Binding this bacterial thioredoxin domain-containing protein posed a problem of mixed chemistry. The site, formed largely by loops, set aromatic side chains beside charged groups and exposed backbone, so a binder had to cover nonpolar surface without stranding polar atoms away from water.

Target sequence: MNLKKAPELITSEWVNGDDVPPTLEGLSGRVILLECFQMLCPGCVSHALPQARRADLAFRDKGLVVLGLHSVFEHHEAQGHRAALAAFMHENRITFPVAIDAPATTGFIPQTMTRYGMQGTPTTLLIDAGGHIRMQRFGSITDLELGVAIGSLLNEAGEPAAPTTP

Starting minibinder, 84 residues: DENRFVMVFYAKDEDGSLYEVRVALGDDTVVVDLAALDKYGERHDSTMFIQLEPDFDLNDDSMLELLAKPMGKEMVPITEAEFN

Folding the sequences together gives this model.
Amino acid sequence: MNLKKAPELITSEWVNGDDVPPTLEGLSGRVILLECFQMLCPGCVSHALPQARRADLAFRDKGLVVLGLHSVFEHHEAQGHRAALAAFMHENRITFPVAIDAPATTGFIPQTMTRYGMQGTPTTLLIDAGGHIRMQRFGSITDLELGVAIGSLLNEAGEPAAPTTP
Amino acid sequence: DENRFVMVFYAKDEDGSLYEVRVALGDDTVVVDLAALDKYGERHDSTMFIQLEPDFDLNDDSMLELLAKPMGKEMVPITEAEFN
């Protein structure tokens, strides 16, 4: 069981990220779904982002945090700007926080995508409450597989639950 | 940083999924748009990048081999008509 600690995200900007940008360390104790996408990636638009939205709605009150990562490796002029991302998120009803993956200093693959060894978009990550990567899936994943994985990790994070007793 | 579009080809994997593969060439990488149609008729689209060796000979067979490894699948070429 050699779980990999998720490296911190390397980001240039956030949309819907409040005054203090989220960090993986700051989200310790929460299960994180990280959806790595490009706004011009058809599979991201048609499947992965709607799926991330459904997961956010279904599980945000159960301890899931959904984050997007806009990892641009093509069509930079058309999609690489914050204004384009903000408009895209508005029109697609994406209300969870989304970071712009910090652009490469050399080459064209952005820095978080490089750090995680991602192959492209969409890529879906699940990070457990201890900050370890439990899933990194390039391409599509079914709602059933994703939901089971989220539920399992949320159960781990909540054991034992100790709510405030009246 | 506009990639140069260079080819389209079609493939089938051992599970019966059909693929349209669109390739754009960058400096030392390719960007590959995948449109997959699984055996149930569901469409699954993704975009990947692959680092090229300096003297890579770009053609349908070499791209199919390059794609098959990260996909973890055996793939064979098909025609555009078979995909559509």

All structures and binding effects described here were computed, and experiments might show otherwise.

In the starting model, the binder's fourth strand made backbone hydrogen bonds to target Gln119 and Thr121, with its side chains against target Phe73 and Phe138. Each variant was made from, and compared with, the best design so far, called the parent.

## Variant 1: position 49

Tyrosine in place of binder Phe49 was predicted to be strongly deleterious. This fourth-strand phenylalanine had nestled among target Phe73, Ile109, Met113, Gln119 and Gly120, and the variant could not be placed reliably on the target. The added hydroxyl may have lacked room or a partner in that largely nonpolar recess.

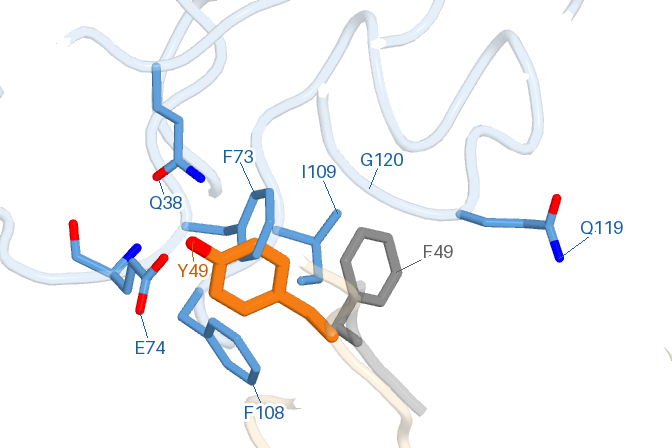
Tyrosine (new, orange) in place of Phe49 (old, gray), overlaid on the parent's pose, with target residues (blue) including Phe73, Ile109 and Gln119. Each close-up shows one of several predicted models, with close polar atoms joined by dashes; the discussion ignores those that don't recur across predictions.

## Variant 2: positions 31 and 44

Lysine in place of binder Val31, with aspartate in place of His44, was predicted to impair binding severely. Val31, on the third strand, had grazed target Phe73, Glu74 and Phe108, while His44, on the fourth, had hydrogen-bonded to target Ser140. No dependable complex emerged, and neither new charge could be blamed alone.

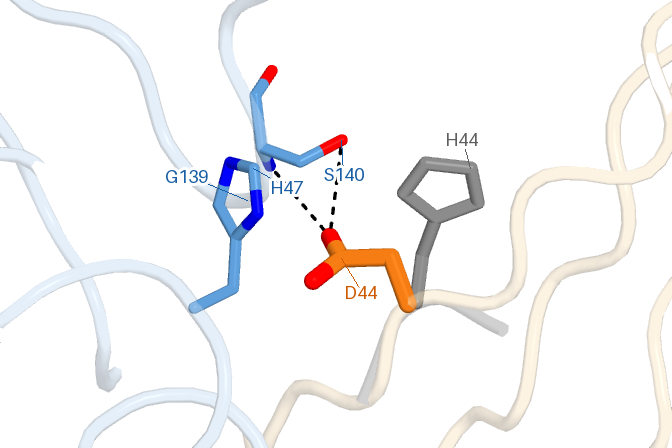
Aspartate in place of binder His44, with target His47, Gly139 and Ser140.

## Variant 3: positions 1 and 49

With tryptophan in place of Asp1 and serine in place of Phe49, the binder was inferior by the score. Serine kept the backbone bond to target Gln119 and contact with Phe73, but no longer reached Ile109 or Met113. At the binder's terminus, where aspartate had brushed target His76, tryptophan rested on His75 and Ala78. That gain apparently could not offset the lost nonpolar packing.

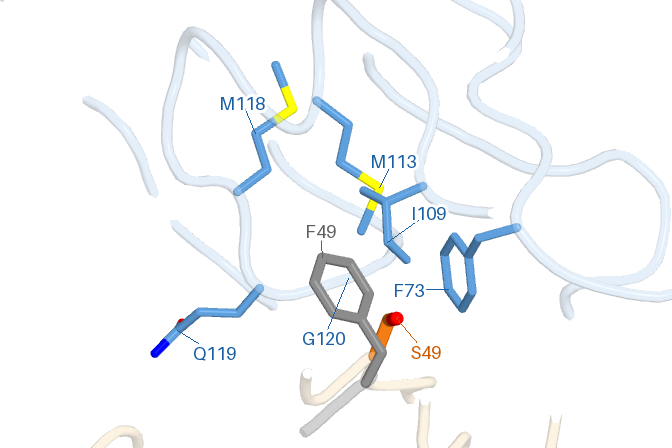
Serine in place of Phe49, with target Phe73, Ile109, Met113 and Gln119.

## Variant 4: position 44

Leucine in place of binder His44 was predicted to destabilize the complex greatly, leaving no credible binding arrangement. Histidine had both lain against target Ser140 and hydrogen-bonded to it. A leucine side chain cannot form that bond, which suggested that the position needed suitable polar chemistry as well as bulk.

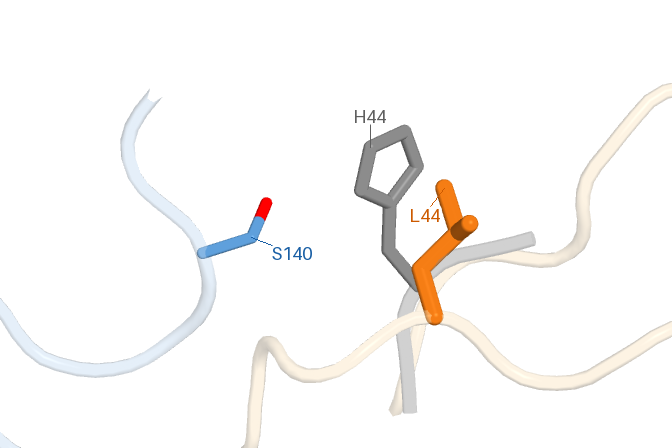
Leucine in place of His44, overlaid on the parent's pose beside target Ser140.

## Variant 5: position 48

Asparagine in place of binder Met48 was far inferior by the score. The fourth-strand methionine had leaned on target Phe138, and without it the binder's placement became uncertain. A short, polar amide was probably a poor substitute for a flexible thioether against an aromatic ring.

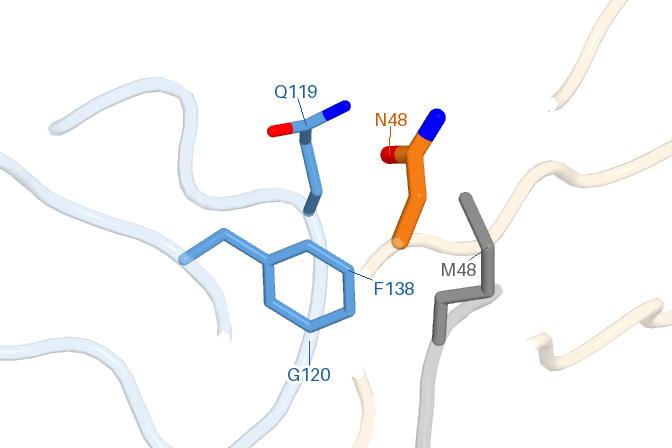
Asparagine in place of Met48, overlaid on the parent's pose with target Gln119, Gly120 and Phe138.

## Variant 6: positions 48 and 49

Isoleucine in place of binder Met48 and asparagine in place of Phe49 were together predicted to be highly deleterious. The mutations replaced side chains that had met target Phe138 and Phe73, respectively. Both patches may have suffered, but there was no trustworthy model in which to check.

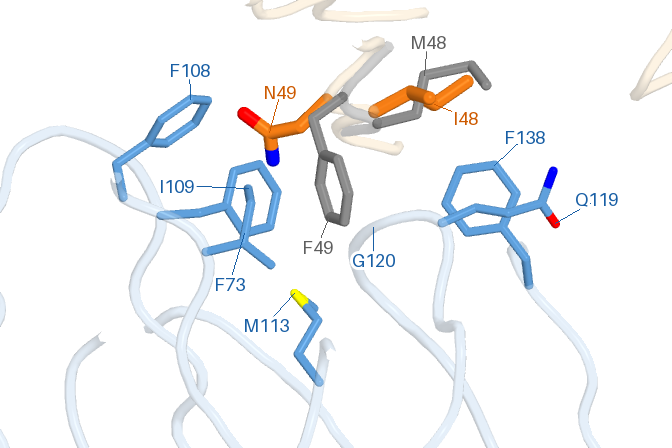
Isoleucine in place of Met48 and asparagine in place of Phe49, overlaid on the parent's pose with target Phe73, Ile109 and Phe138.

## Variant 7: position 49

Arginine in place of binder Phe49 was predicted to impair binding. It lay against target Phe73 and Phe108 and hydrogen-bonded to the Phe73 backbone, but gave up Ile109, Met113 and the backbone bond to Gln119. Elsewhere, binder Pro70 gained a backbone bond to target Gln119, and binder Asp45 lost its packing against target Pro42. The charged side chain seemed ill suited to the recess that phenylalanine had filled.

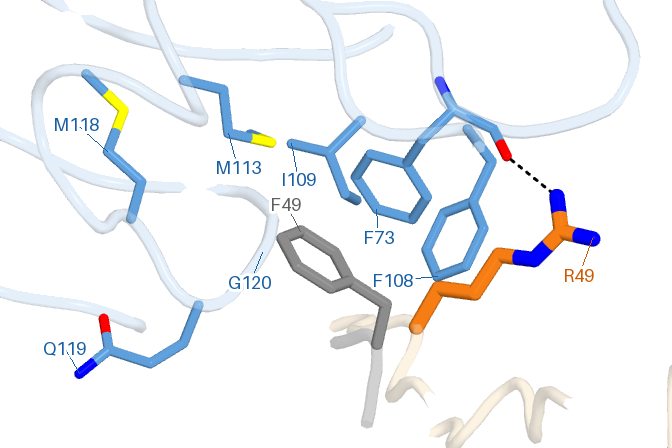
Arginine in place of Phe49, with target Phe73, Phe108, Ile109 and Met113.

## Variant 8: positions 33 and 49

A binder with asparagine in place of Asp33 and threonine in place of Phe49 was far inferior by the score and had no reliable docked structure. Asp33, on the third strand, had sat near the like charge of target Glu74. Any relief from neutralizing it was probably outweighed by losing the phenylalanine's packing, although the effects were not separated.

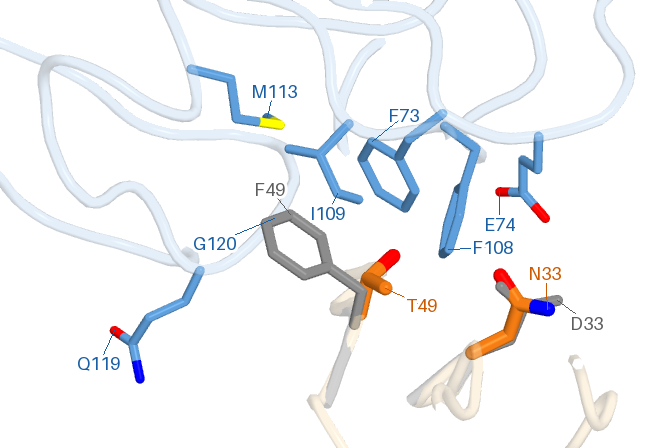
Asparagine in place of Asp33 and threonine in place of Phe49, overlaid on the parent's pose with target Phe73, Glu74 and Ile109.

## Variant 9: positions 47 and 49

Arginine in place of binder Thr47, with proline in place of Phe49, was predicted to improve binding. Arginine preserved threonine's contact with target Phe73 and its backbone bond to Thr121, while adding packing against Cys41 and a salt bridge to Glu74. The unfavorable approach of binder Asp33 to that glutamate also disappeared.

Proline, which lacks an amide hydrogen, lost the backbone bond to target Gln119, but set its nonpolar ring against Phe73, Phe108 and Ile109. The salt bridge plausibly helped, though neither mutation was tested alone. Both were carried into the new parent.

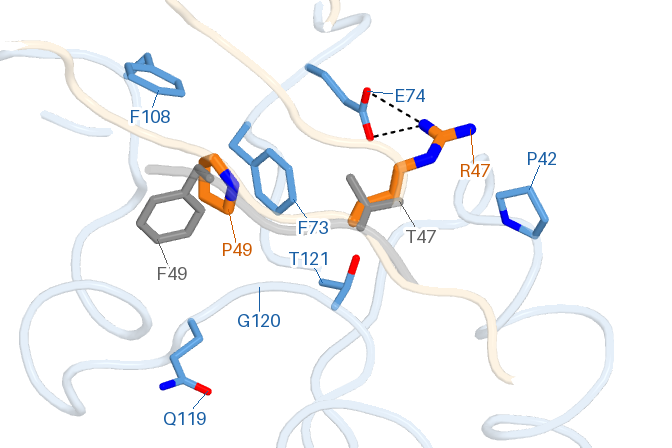
Arginine in place of Thr47 and proline in place of Phe49, with target Phe73, Glu74, Phe108 and Thr121.

## Variant 10: positions 45 and 51

Tyrosine in place of binder Asp45 and lysine in place of Gln51 were predicted to be roughly neutral. In this parent, both fourth-strand residues only skimmed the target, Asp45 at Gly43 and Pro122, and Gln51 at Gly107 and Phe108. Tyrosine settled against target Pro42, whereas lysine found no lasting partner. The effects may have been small or offsetting, and the parent was retained.

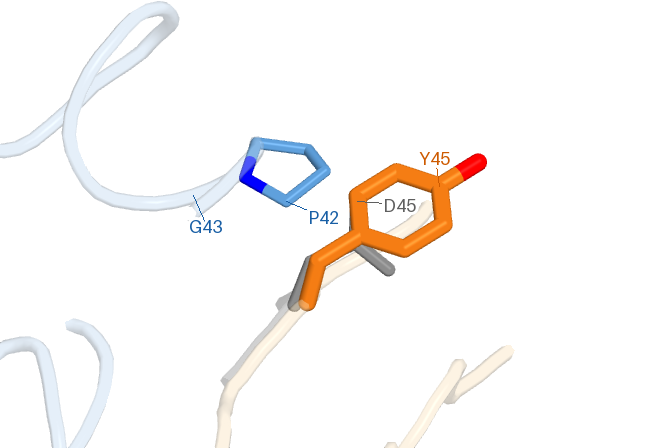
Tyrosine in place of Asp45, with target Pro42 and Gly43.

## Variant 11: position 29

Histidine in place of binder Thr29 was predicted to be beneficial and became part of the parent. Old and new side chains both reached target Phe108 from the third strand, so the contacts did not explain the gain. The flat imidazole may have fitted the aromatic ring better.

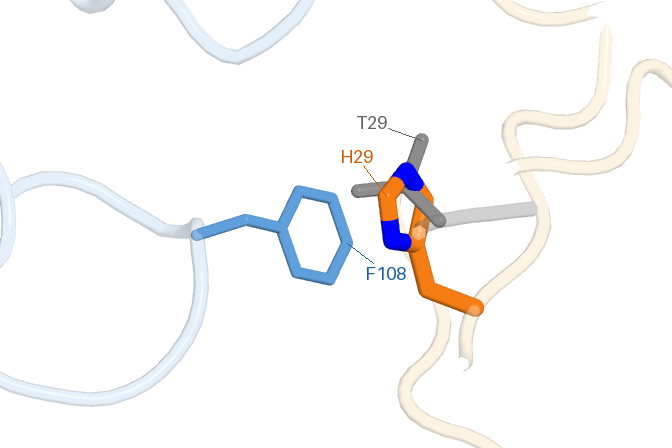
Histidine in place of Thr29, with target Phe108.

## Variant 12: positions 48 and 71

Aspartate in place of binder Met48, with serine in place of Met71, was predicted to destabilize the complex severely, and no convincing binding mode remained. Met71, in the first helix, had only grazed target Gln119. The likelier cause was a charge replacing Met48 beside target Phe138, consistent with the earlier asparagine result.

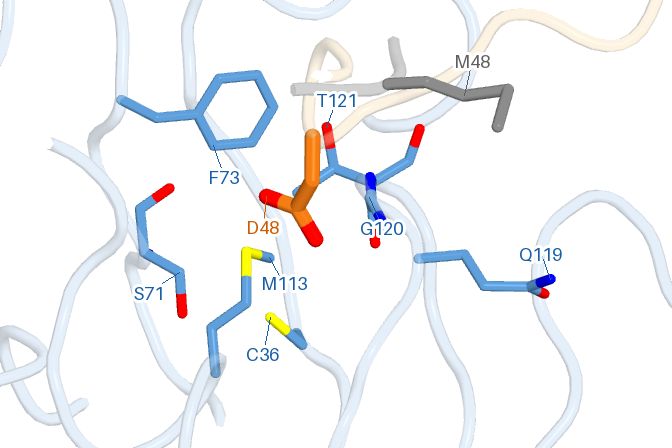
Aspartate in place of Met48, overlaid on the parent's pose with target Phe73, Gln119, Gly120 and Thr121.

## Variant 13: position 71

Glutamate in place of binder Met71 was about level with the parent by the score and was not kept. It made no persistent target contact, and the backbone bond from binder Pro70 to target Gln119 was lost. Neither that bond nor methionine's light touch on Gln119 appeared essential.

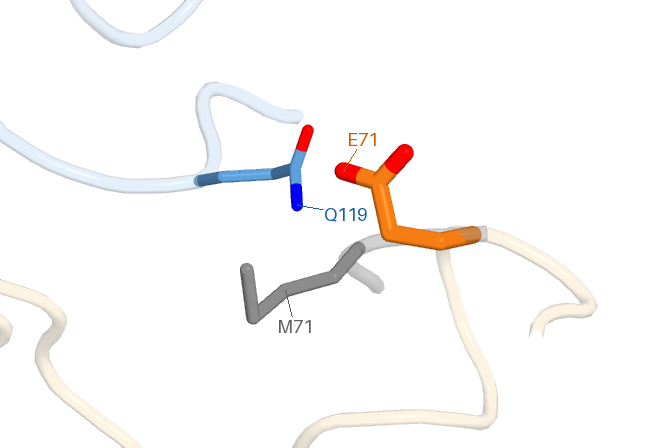
Glutamate in place of Met71, with target Gln119.

## Variant 14: positions 70 and 71

Lysine in place of binder Pro70 and leucine in place of Met71 were predicted to stabilize the complex. Lysine kept the backbone bond to target Gln119 without proline's packing there. Leucine reached target Phe138, and binder Asp1 gained contact with target His75. Fuller nonpolar coverage of Phe138 was a reasonable explanation, but the credit belonged to the pair, and both passed into the parent.

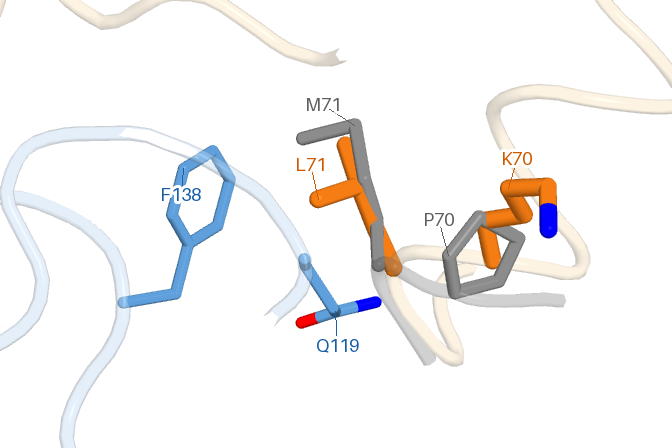
Lysine in place of Pro70 and leucine in place of Met71, with target Gln119 and Phe138.

## Variant 15: positions 48 and 50

Tryptophan in place of binder Met48, with leucine in place of Ile50, was predicted to be deleterious. Tryptophan still met target Phe138, and position 50 still only brushed target Phe108. However, binder Lys70 lost its bond to target Gln119, and binder Asp1 lost its packing against target His75 and its bond to the His76 backbone. The bulky indole may have shifted the binder.

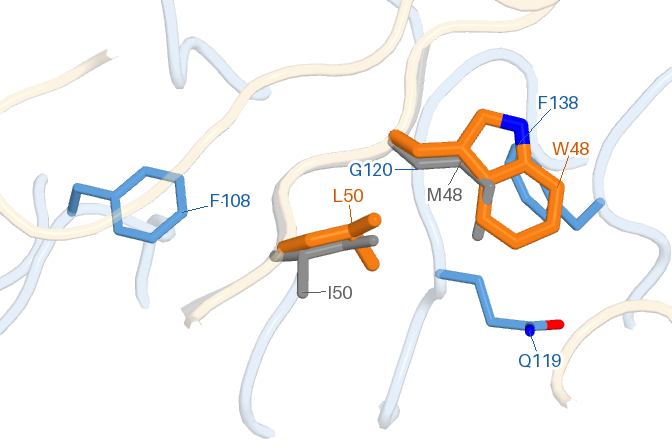
Tryptophan in place of Met48 and leucine in place of Ile50, with target Phe108, Gln119 and Phe138.

## Variant 16: position 31

Leucine in place of binder Val31 was inferior by the score. Valine by now fitted against both target Phe73 and Glu74, whereas leucine held only Phe73. Binder Asp1 again lost the same interactions with target His75 and His76. The space seemed to suit a compact, beta-branched side chain.

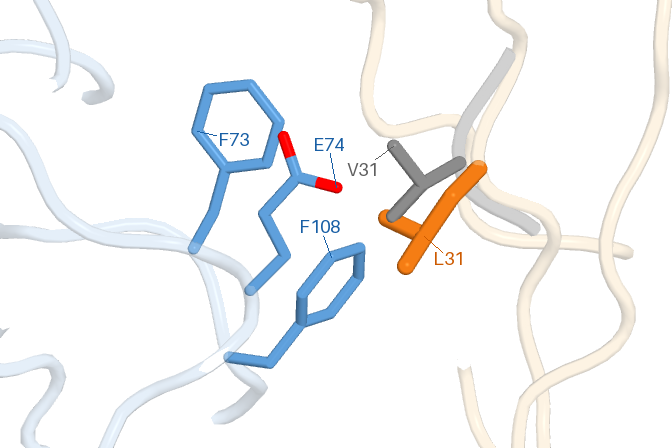
Leucine in place of Val31, with target Phe73, Glu74 and Phe108.

## Variant 17: position 48

Histidine in place of binder Met48 was predicted to impair binding. It still contacted target Phe138, but binder Leu71 no longer did, and the same Asp1 interactions were lost. Binder Pro49 gained contact with target Gly120, evidently too little to compensate. A rigid, more polar ring probably shared Phe138 with leucine less well than methionine had.

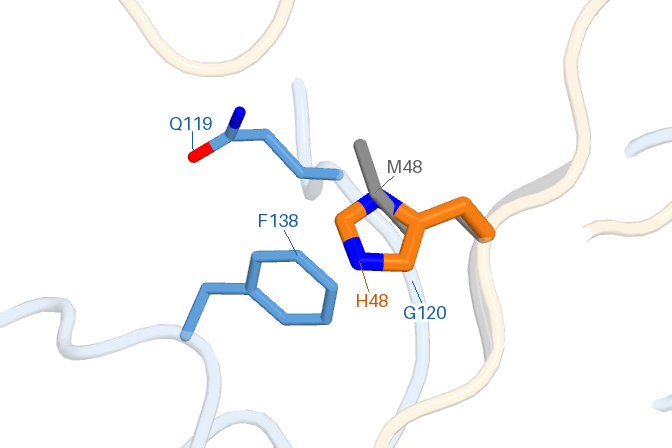
Histidine in place of Met48, with target Gln119, Gly120 and Phe138.

## The resulting design

Variant 14 was the best overall and was far superior to the starting design by the score. It had acquired His29, Arg47, Pro49, Lys70 and Leu71, and its interface was predicted with confidence.

Final sequence: DENRFVMVFYAKDEDGSLYEVRVALGDDHVVVDLAALDKYGERHDSRMPIQLEPDFDLNDDSMLELLAKKLGKEMVPITEAEFN

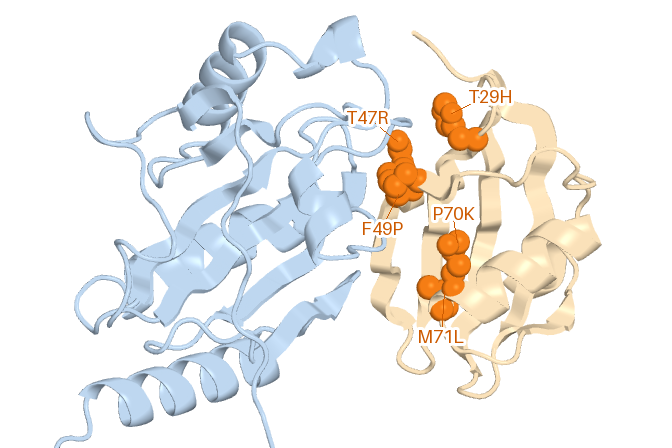
The whole final complex, with the target pale blue, the binder pale orange and the side chains that differ from the start as orange spheres.

The predictions favored a binder whose fourth strand bonded to the backbone of target Thr121 and covered the neighboring aromatic patches. At target Phe138, they preferred flexible, nonpolar methionine at binder position 48, accompanied by Ser46 and Leu71. Around target Phe73 and Phe108, they favored compact valine at binder position 31, histidine at 29, and proline at 49 combined with an arginine at 47 that reached target Glu74. Binder His44 supplied the hydrogen bond to target Ser140.

The changes to avoid, according to the models, were polar or bulky replacements for binder Met48, loss of the histidine at 44 and enlargement of Val31 to leucine. Every variant with a polar or charged side chain at 49 was also disfavored, although several carried a second mutation.